# Side-chain swaps in a minibinder for a MIP18 family-like protein

The target is a MIP18 family-like domain-containing protein from the Terrabacteria group.

Target sequence: MAVGLVRLAFDCEAWLSLFARGVSVATSSEDVHEKLRAVIDPEIGINIVDLGLIYDVKVEPYTAAEGEPEAQPDDEHATITMTLTTPGCPAGPTILKEVNDETVAMEHIRKVDIDLTFTPMWSEEMMSEDVRWILGR

Starting binder sequence: DNHLRLHVIRYRDGGEIVYKIGFERNGEPVGIITITHELVFLRFLAYLLQDEEVKEVIFEDLQ

Predicted complex (target, then binder):
Amino acid sequence: MAVGLVRLAFDCEAWLSLFARGVSVATSSEDVHEKLRAVIDPEIGINIVDLGLIYDVKVEPYTAAEGEPEAQPDDEHATITMTLTTPGCPAGPTILKEVNDETVAMEHIRKVDIDLTFTPMWSEEMMSEDVRWILGR
Amino acid sequence: DNHLRLHVIRYRDGGEIVYKIGFERNGEPVGIITITHELVFLRFLAYLLQDEEVKEVIFEDLQ
């Protein structure tokens, strides 16, 4: 019964294709970006999405790790790669906490991982075109 | 009530020190924040330790 599954596991991509359980995510990366527009950088007064602080967002089905509570069928896991305008940003702690809290409050999001990075370092070129226009760039 | 437990983990990965702060709400893991910049990590940790919802902090040094 499981022998065929074990042999297919030597090719993880083929295994996932053959036995994908088909729990699609209801939450898109765009949904998360839109939610995070509620998070304002208080030093600049502009939301962190338009500032370019969010480098990447992934949403995937949540799989409970060993020892964790059983996942519900529609539970989702969001992974956010983000930065701050500088490492010394005084609002950094507040922004990080708000990103976590806003994202985990979304209907299907069960777990949120935030990867704070300064590689690459943020620059003004990362801001949206509208924001650069407003600030005279 | 809404009780937060923090798991603060430090370890070395490829010559770089990695800090993780895991959040557990009512015994359930709900998120992890990963920071490799030490001063940013310390500032964030200090901010969290002032939060009244945080009832327990567990420190792990996995060097």

All structures and binding effects described here are predicted, and none has been measured.

## Trial 1: I35K

Problem: Can lysine replace I35 in the binder's third strand?

Solution: I35K ranks far lower than the start. I35 rests against target L116, whereas the variant has no reliable placement. A charge probably suits this nonpolar contact poorly.

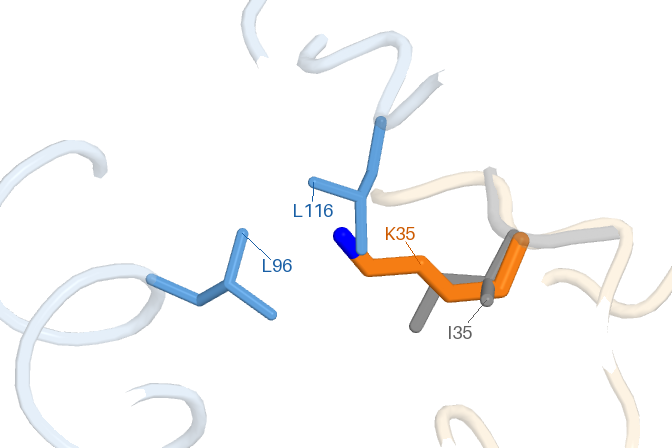
I35K, overlaid on the earlier pose near target L96 and L116, with the old side chain gray, the new one orange and target residues blue. In every panel, a dashed line is a polar contact in that particular model; the discussion ignores those that don't recur across predictions.

## Trial 2: V40W/Y47T

Problem: What happens when one side chain in the binder's first helix grows and another shrinks?

Solution: The pair is predicted to be strongly deleterious. V40 touches target P87 and F118, and Y47 covers target P93 and K97; afterward, docking is uncertain. Crowding by tryptophan or loss of the tyrosine ring could be responsible.

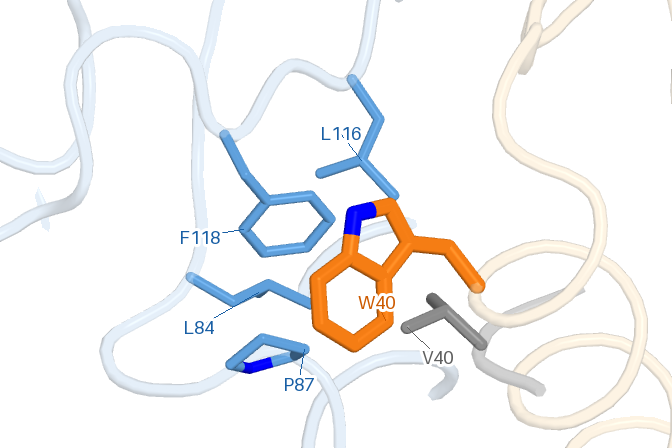
V40W beside target L84, P87, L116 and F118.

## Trial 3: E28R

Problem: How does reversing a charge in the third strand fare?

Solution: E28R ranks higher and becomes the working design. It trades a salt bridge with target R110 for a nearby like charge, which hardly explains the gain. New contacts elsewhere may compensate: binder F23 reaches target K97 and binder I33 reaches target L96, although binder R43 loses its hydrogen bond to target C89.

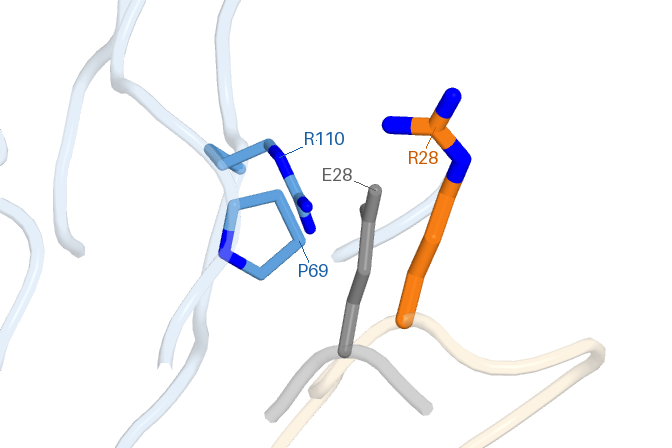
E28R with target P69 and R110.

## Trial 4: R43Y

Problem: Can tyrosine serve at helix position 43?

Solution: The variant ranks far lower. R43 hydrogen-bonds to the backbone of target G88 and lies against P93. Tyrosine yields no dependable pose, perhaps because its rigid ring cannot follow arginine's path.

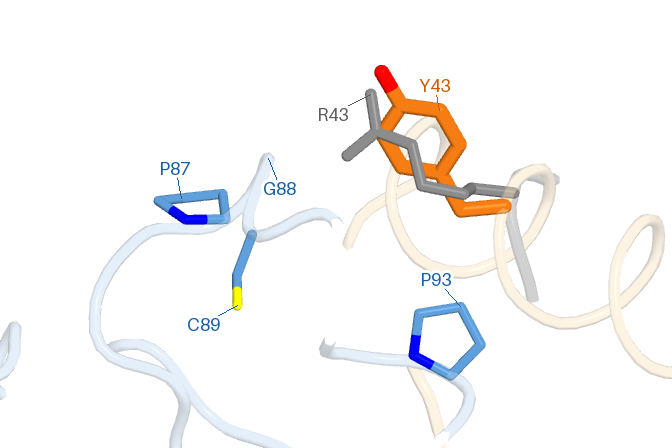
R43Y near target P87, G88, C89 and P93.

## Trial 5: I33D

Problem: What does an acidic residue do midway along the third strand?

Solution: A strongly deleterious effect is predicted. I33 nestles against target L96 and I114. Aspartate retains I114 and hydrogen-bonds to target N100, but loses L96, and the binder shifts. The new bond probably cannot repay placing a charge among hydrophobic side chains.

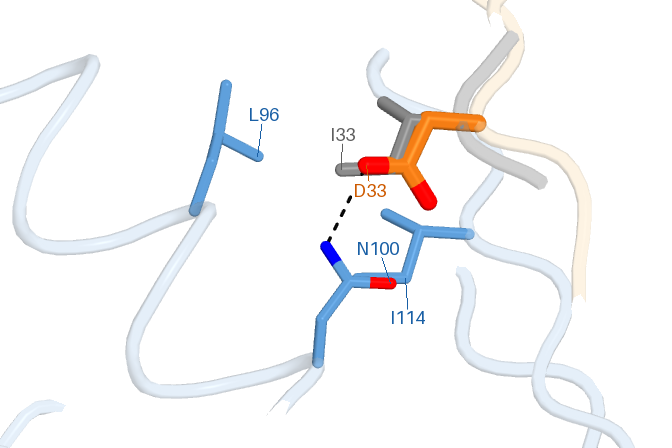
I33D among target L96, N100 and I114.

## Trial 6: R43E

Problem: Does the charge at binder position 43 matter?

Solution: R43E ranks lower. Glutamate only grazes target P87 and P93, and the bond to G88 disappears. Its carboxylate cannot donate a hydrogen bond as arginine does, which may explain the decline.

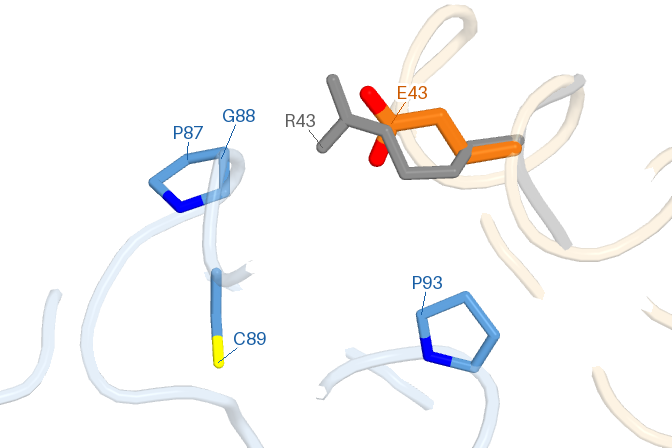
R43E facing target P87, G88, C89 and P93.

## Trial 7: R43L

Problem: How about a nonpolar side chain there?

Solution: Leucine ranks far lower. It has no polar group to reproduce arginine's bond with target G88, and the complex cannot be modelled with confidence.

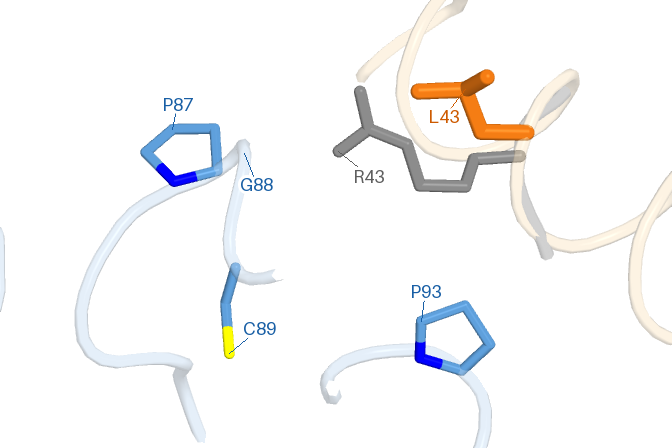
R43L, superimposed on the earlier pose, with target P87, G88, C89 and P93.

## Trial 8: V30L

Problem: What follows from lengthening V30 in the third strand?

Solution: V30L is predicted to be beneficial and joins E28R in the working design. The backbone pairing with target V112 persists, while contact with target V104 goes. Binder I32 gains a backbone hydrogen bond to target D113, and binder F44 meets target K97 as binder F23 leaves it. The benefit may therefore be indirect.

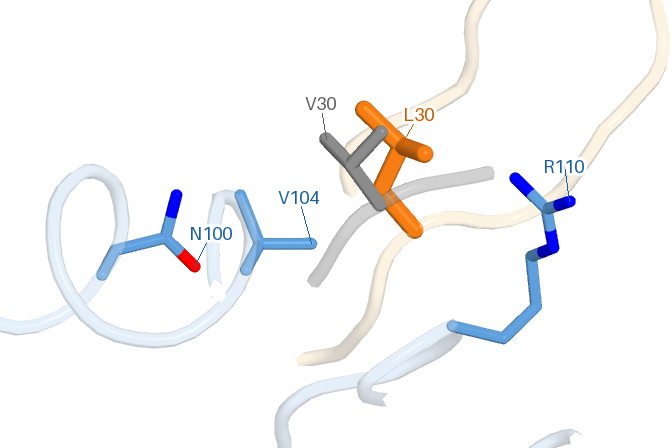
V30L near target N100, V104 and R110.

## Trial 9: P29K/I33M

Problem: How do lysine and methionine fare together in this strand?

Solution: Together they rank lower. K29 keeps proline's contact with target E68 and adds a backbone hydrogen bond to target R110. M33 touches target L96 and I114, as isoleucine does. These contacts do not explain the drop, and neither swap is tested alone.

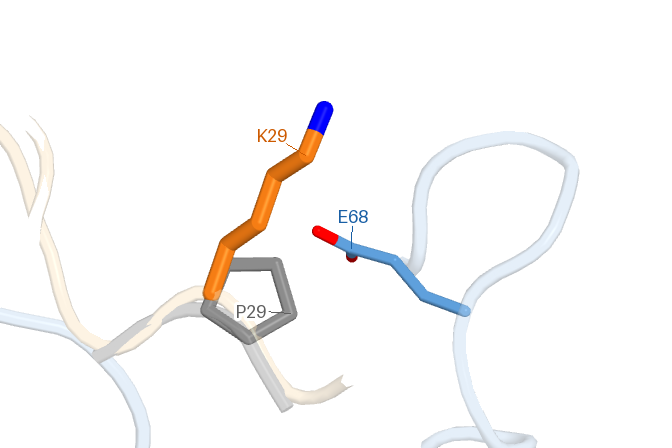
P29K next to target E68.

## Trial 10: I32V/Y47D

Problem: What if a strand residue shortens while a helix residue turns acidic?

Solution: The prediction is strongly deleterious, with no trustworthy pose. I32 bonds to target V112, D113 and I114 through its backbone, which valine could also do. Losing Y47's ring over target P93, T94 and K97 seems the likelier cause, but the swaps cannot be separated.

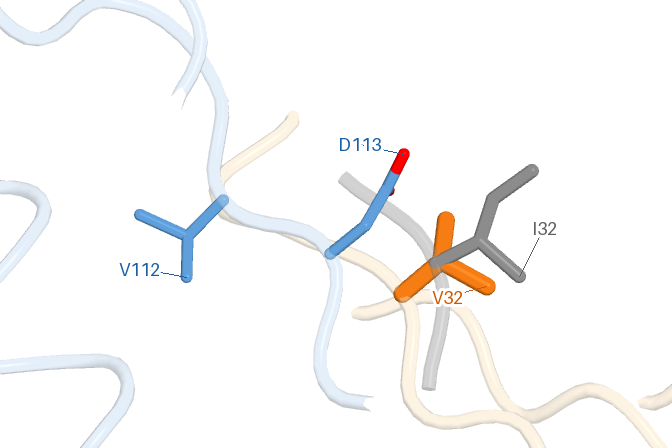
I32V alongside target V112 and D113.

## Trial 11: G31I/R43T

Problem: Can isoleucine replace a strand glycine while threonine replaces the helix arginine?

Solution: This combination ranks far lower. G31 only skims target K111, V112 and D113, and R43 bonds to target G88; the variant's placement is unresolved. Since replacing R43 alone already hurts, isoleucine's effect remains unknown.

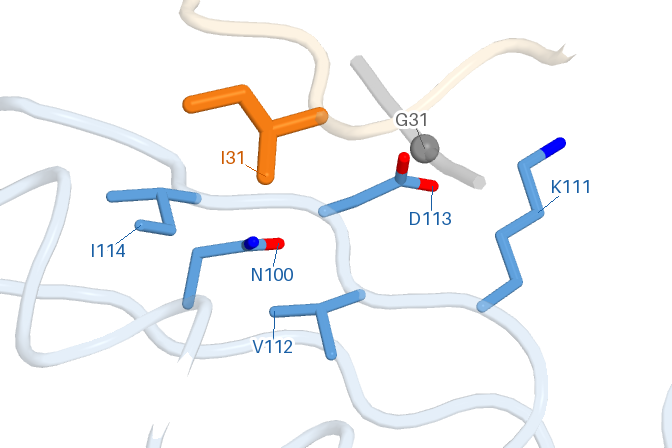
G31I amid target N100, K111, V112, D113 and I114.

## Trial 12: R28Y

Problem: Does binder position 28 need its charge?

Solution: R28Y is predicted to be neutral, and the working design keeps arginine. Tyrosine preserves the contacts with target P69 and R110 without the like charge. Packing may matter more here than charge.

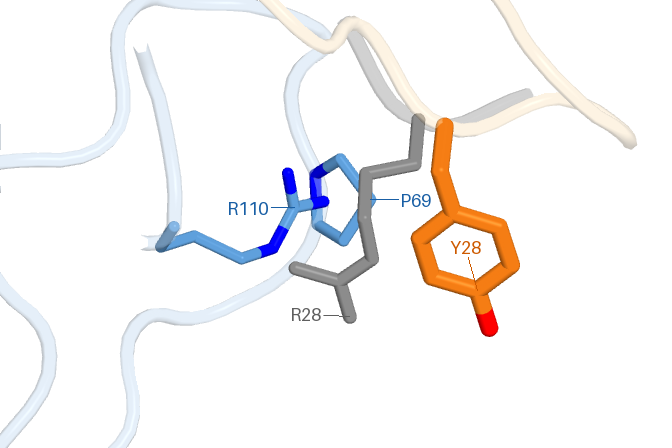
R28Y beside target P69 and R110.

## Trial 13: H37F

Problem: Are two rings interchangeable in the loop after the third strand?

Solution: H37F ranks far lower. Both rings touch target P87 and F118, so the local contacts offer little explanation. Binder R28, I33 and F44 lose target P69, L96 and K97 respectively, hinting at a subtly altered fit.

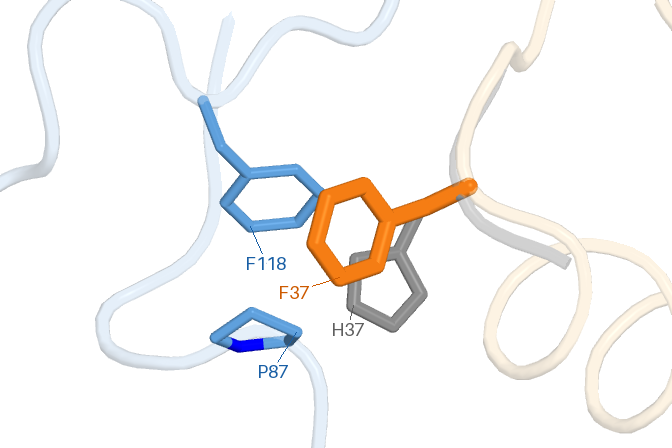
H37F with target P87 and F118.

## Trial 14: T34I

Problem: Can a nonpolar branched residue stand in for the strand's threonine?

Solution: T34I is predicted to be strongly deleterious. Backbone pairing with target I114 and L116 survives, but the same distant contacts vanish as with H37F. Threonine's small, polar side chain may suit this spot, though the contacts do not establish why.

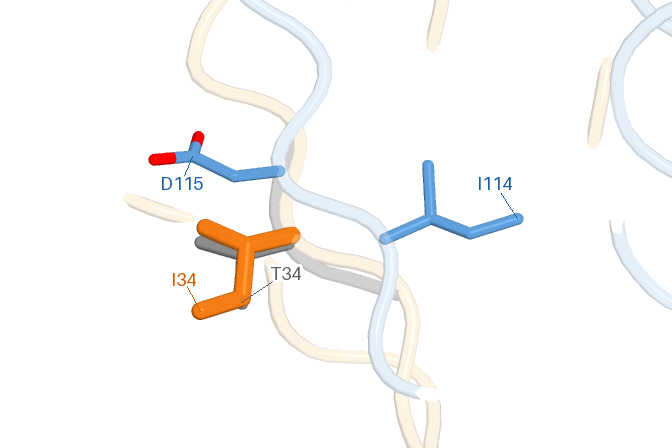
T34I alongside target I114 and D115.

## Trial 15: R43I

Problem: What does isoleucine do at helix position 43?

Solution: It ranks far lower, and the binder's position becomes uncertain. Isoleucine lacks both the reach and the hydrogen-bond donors that arginine offers target G88.

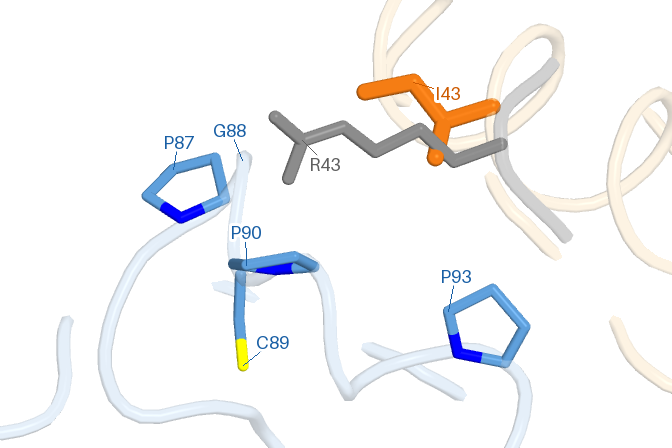
R43I near target P87, G88, C89, P90 and P93.

## Trial 16: R43L

Problem: Does leucine behave differently now that V30L is present?

Solution: Again it ranks far lower. This time a pose emerges, but leucine merely brushes target P93 and makes no bond to G88, reinforcing that bond's apparent importance.

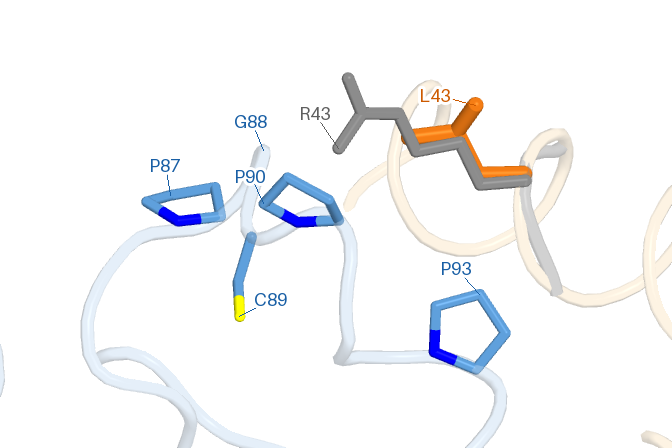
R43L facing target P87, G88, C89, P90 and P93.

## Trial 17: P29I/G31S

Problem: What comes of replacing both the proline and the glycine in the third strand?

Solution: The pair ranks higher, and both swaps enter the working design. I29 exchanges proline's contact with target E68 for a backbone hydrogen bond to target R110. Where glycine scarcely touched, S31 hydrogen-bonds to target N100 and lies against V112. Both residues also generally suit strands better than their predecessors. Either swap or both could supply the gain.

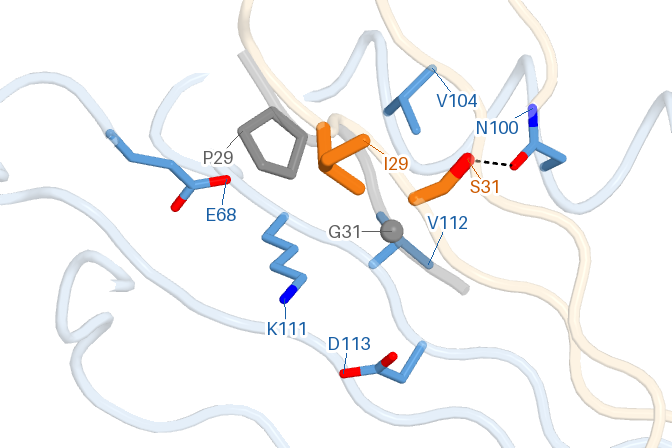
P29I/G31S with target E68, N100, V104, K111, V112 and D113.

## Trial 18: Y47P

Problem: Can proline take the helix tyrosine's place?

Solution: The predicted effect is strongly deleterious. Y47 spans target P93, T94 and K97, whereas proline holds no lasting contact. Losing the broad ring probably matters, and proline may also distort the helix.

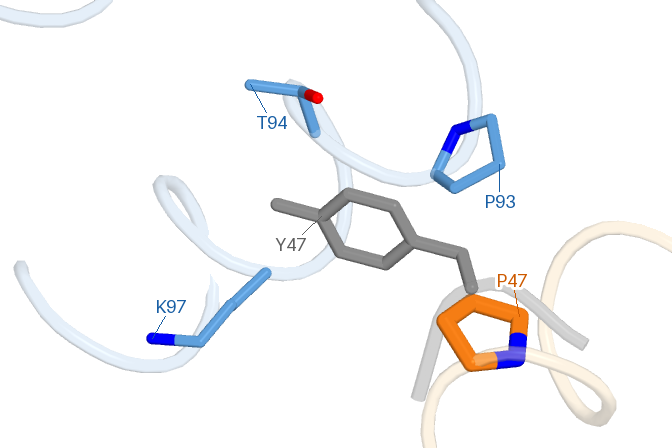
Y47P near target P93, T94 and K97.

## The final design

The best design carries E28R/P29I/V30L/G31S. It ranks far higher than the start, with a confidently predicted interface.

Final binder sequence: DNHLRLHVIRYRDGGEIVYKIGFERNGRILSIITITHELVFLRFLAYLLQDEEVKEVIFEDLQ

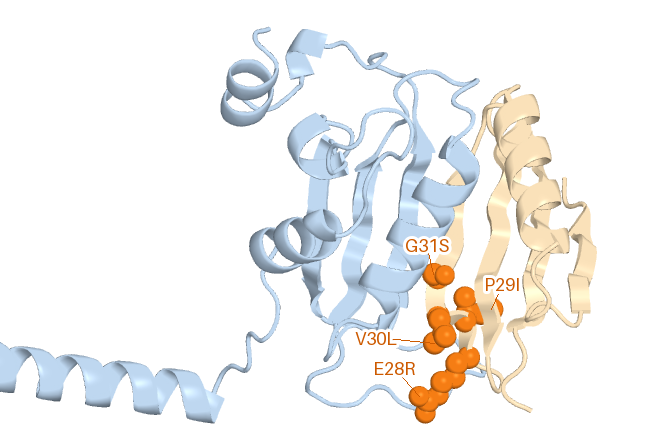
The final complex, with the target pale blue, the binder pale orange and side chains differing from the start as orange spheres.

## What this target wants from a binder

The predictions favor a strand that pairs with target V112, I114 and L116 through the backbone of binder residues 30, 32 and 34. Along it, they favor hydrophobic I33 and I35 against target I114 and L116, and threonine over isoleucine at 34. There is room for change at binder positions 28 to 31: arginine or tyrosine at 28, leucine at 30, and isoleucine at 29 together with a serine at 31 that bonds to target N100.

Beyond the strand, the favored binder keeps H37 and V40 against target P87 and F118. Its helix offers R43 to the backbone of target G88, and lays F44, Y47 and L48 over the target helix around P93 and K97. Arginine outranks every alternative tried at 43, and every variant lacking Y47 ranks far lower, although only proline is tested alone.

The predictions argue against charges at 33 and 35, phenylalanine at 37, and giving up R43 or Y47.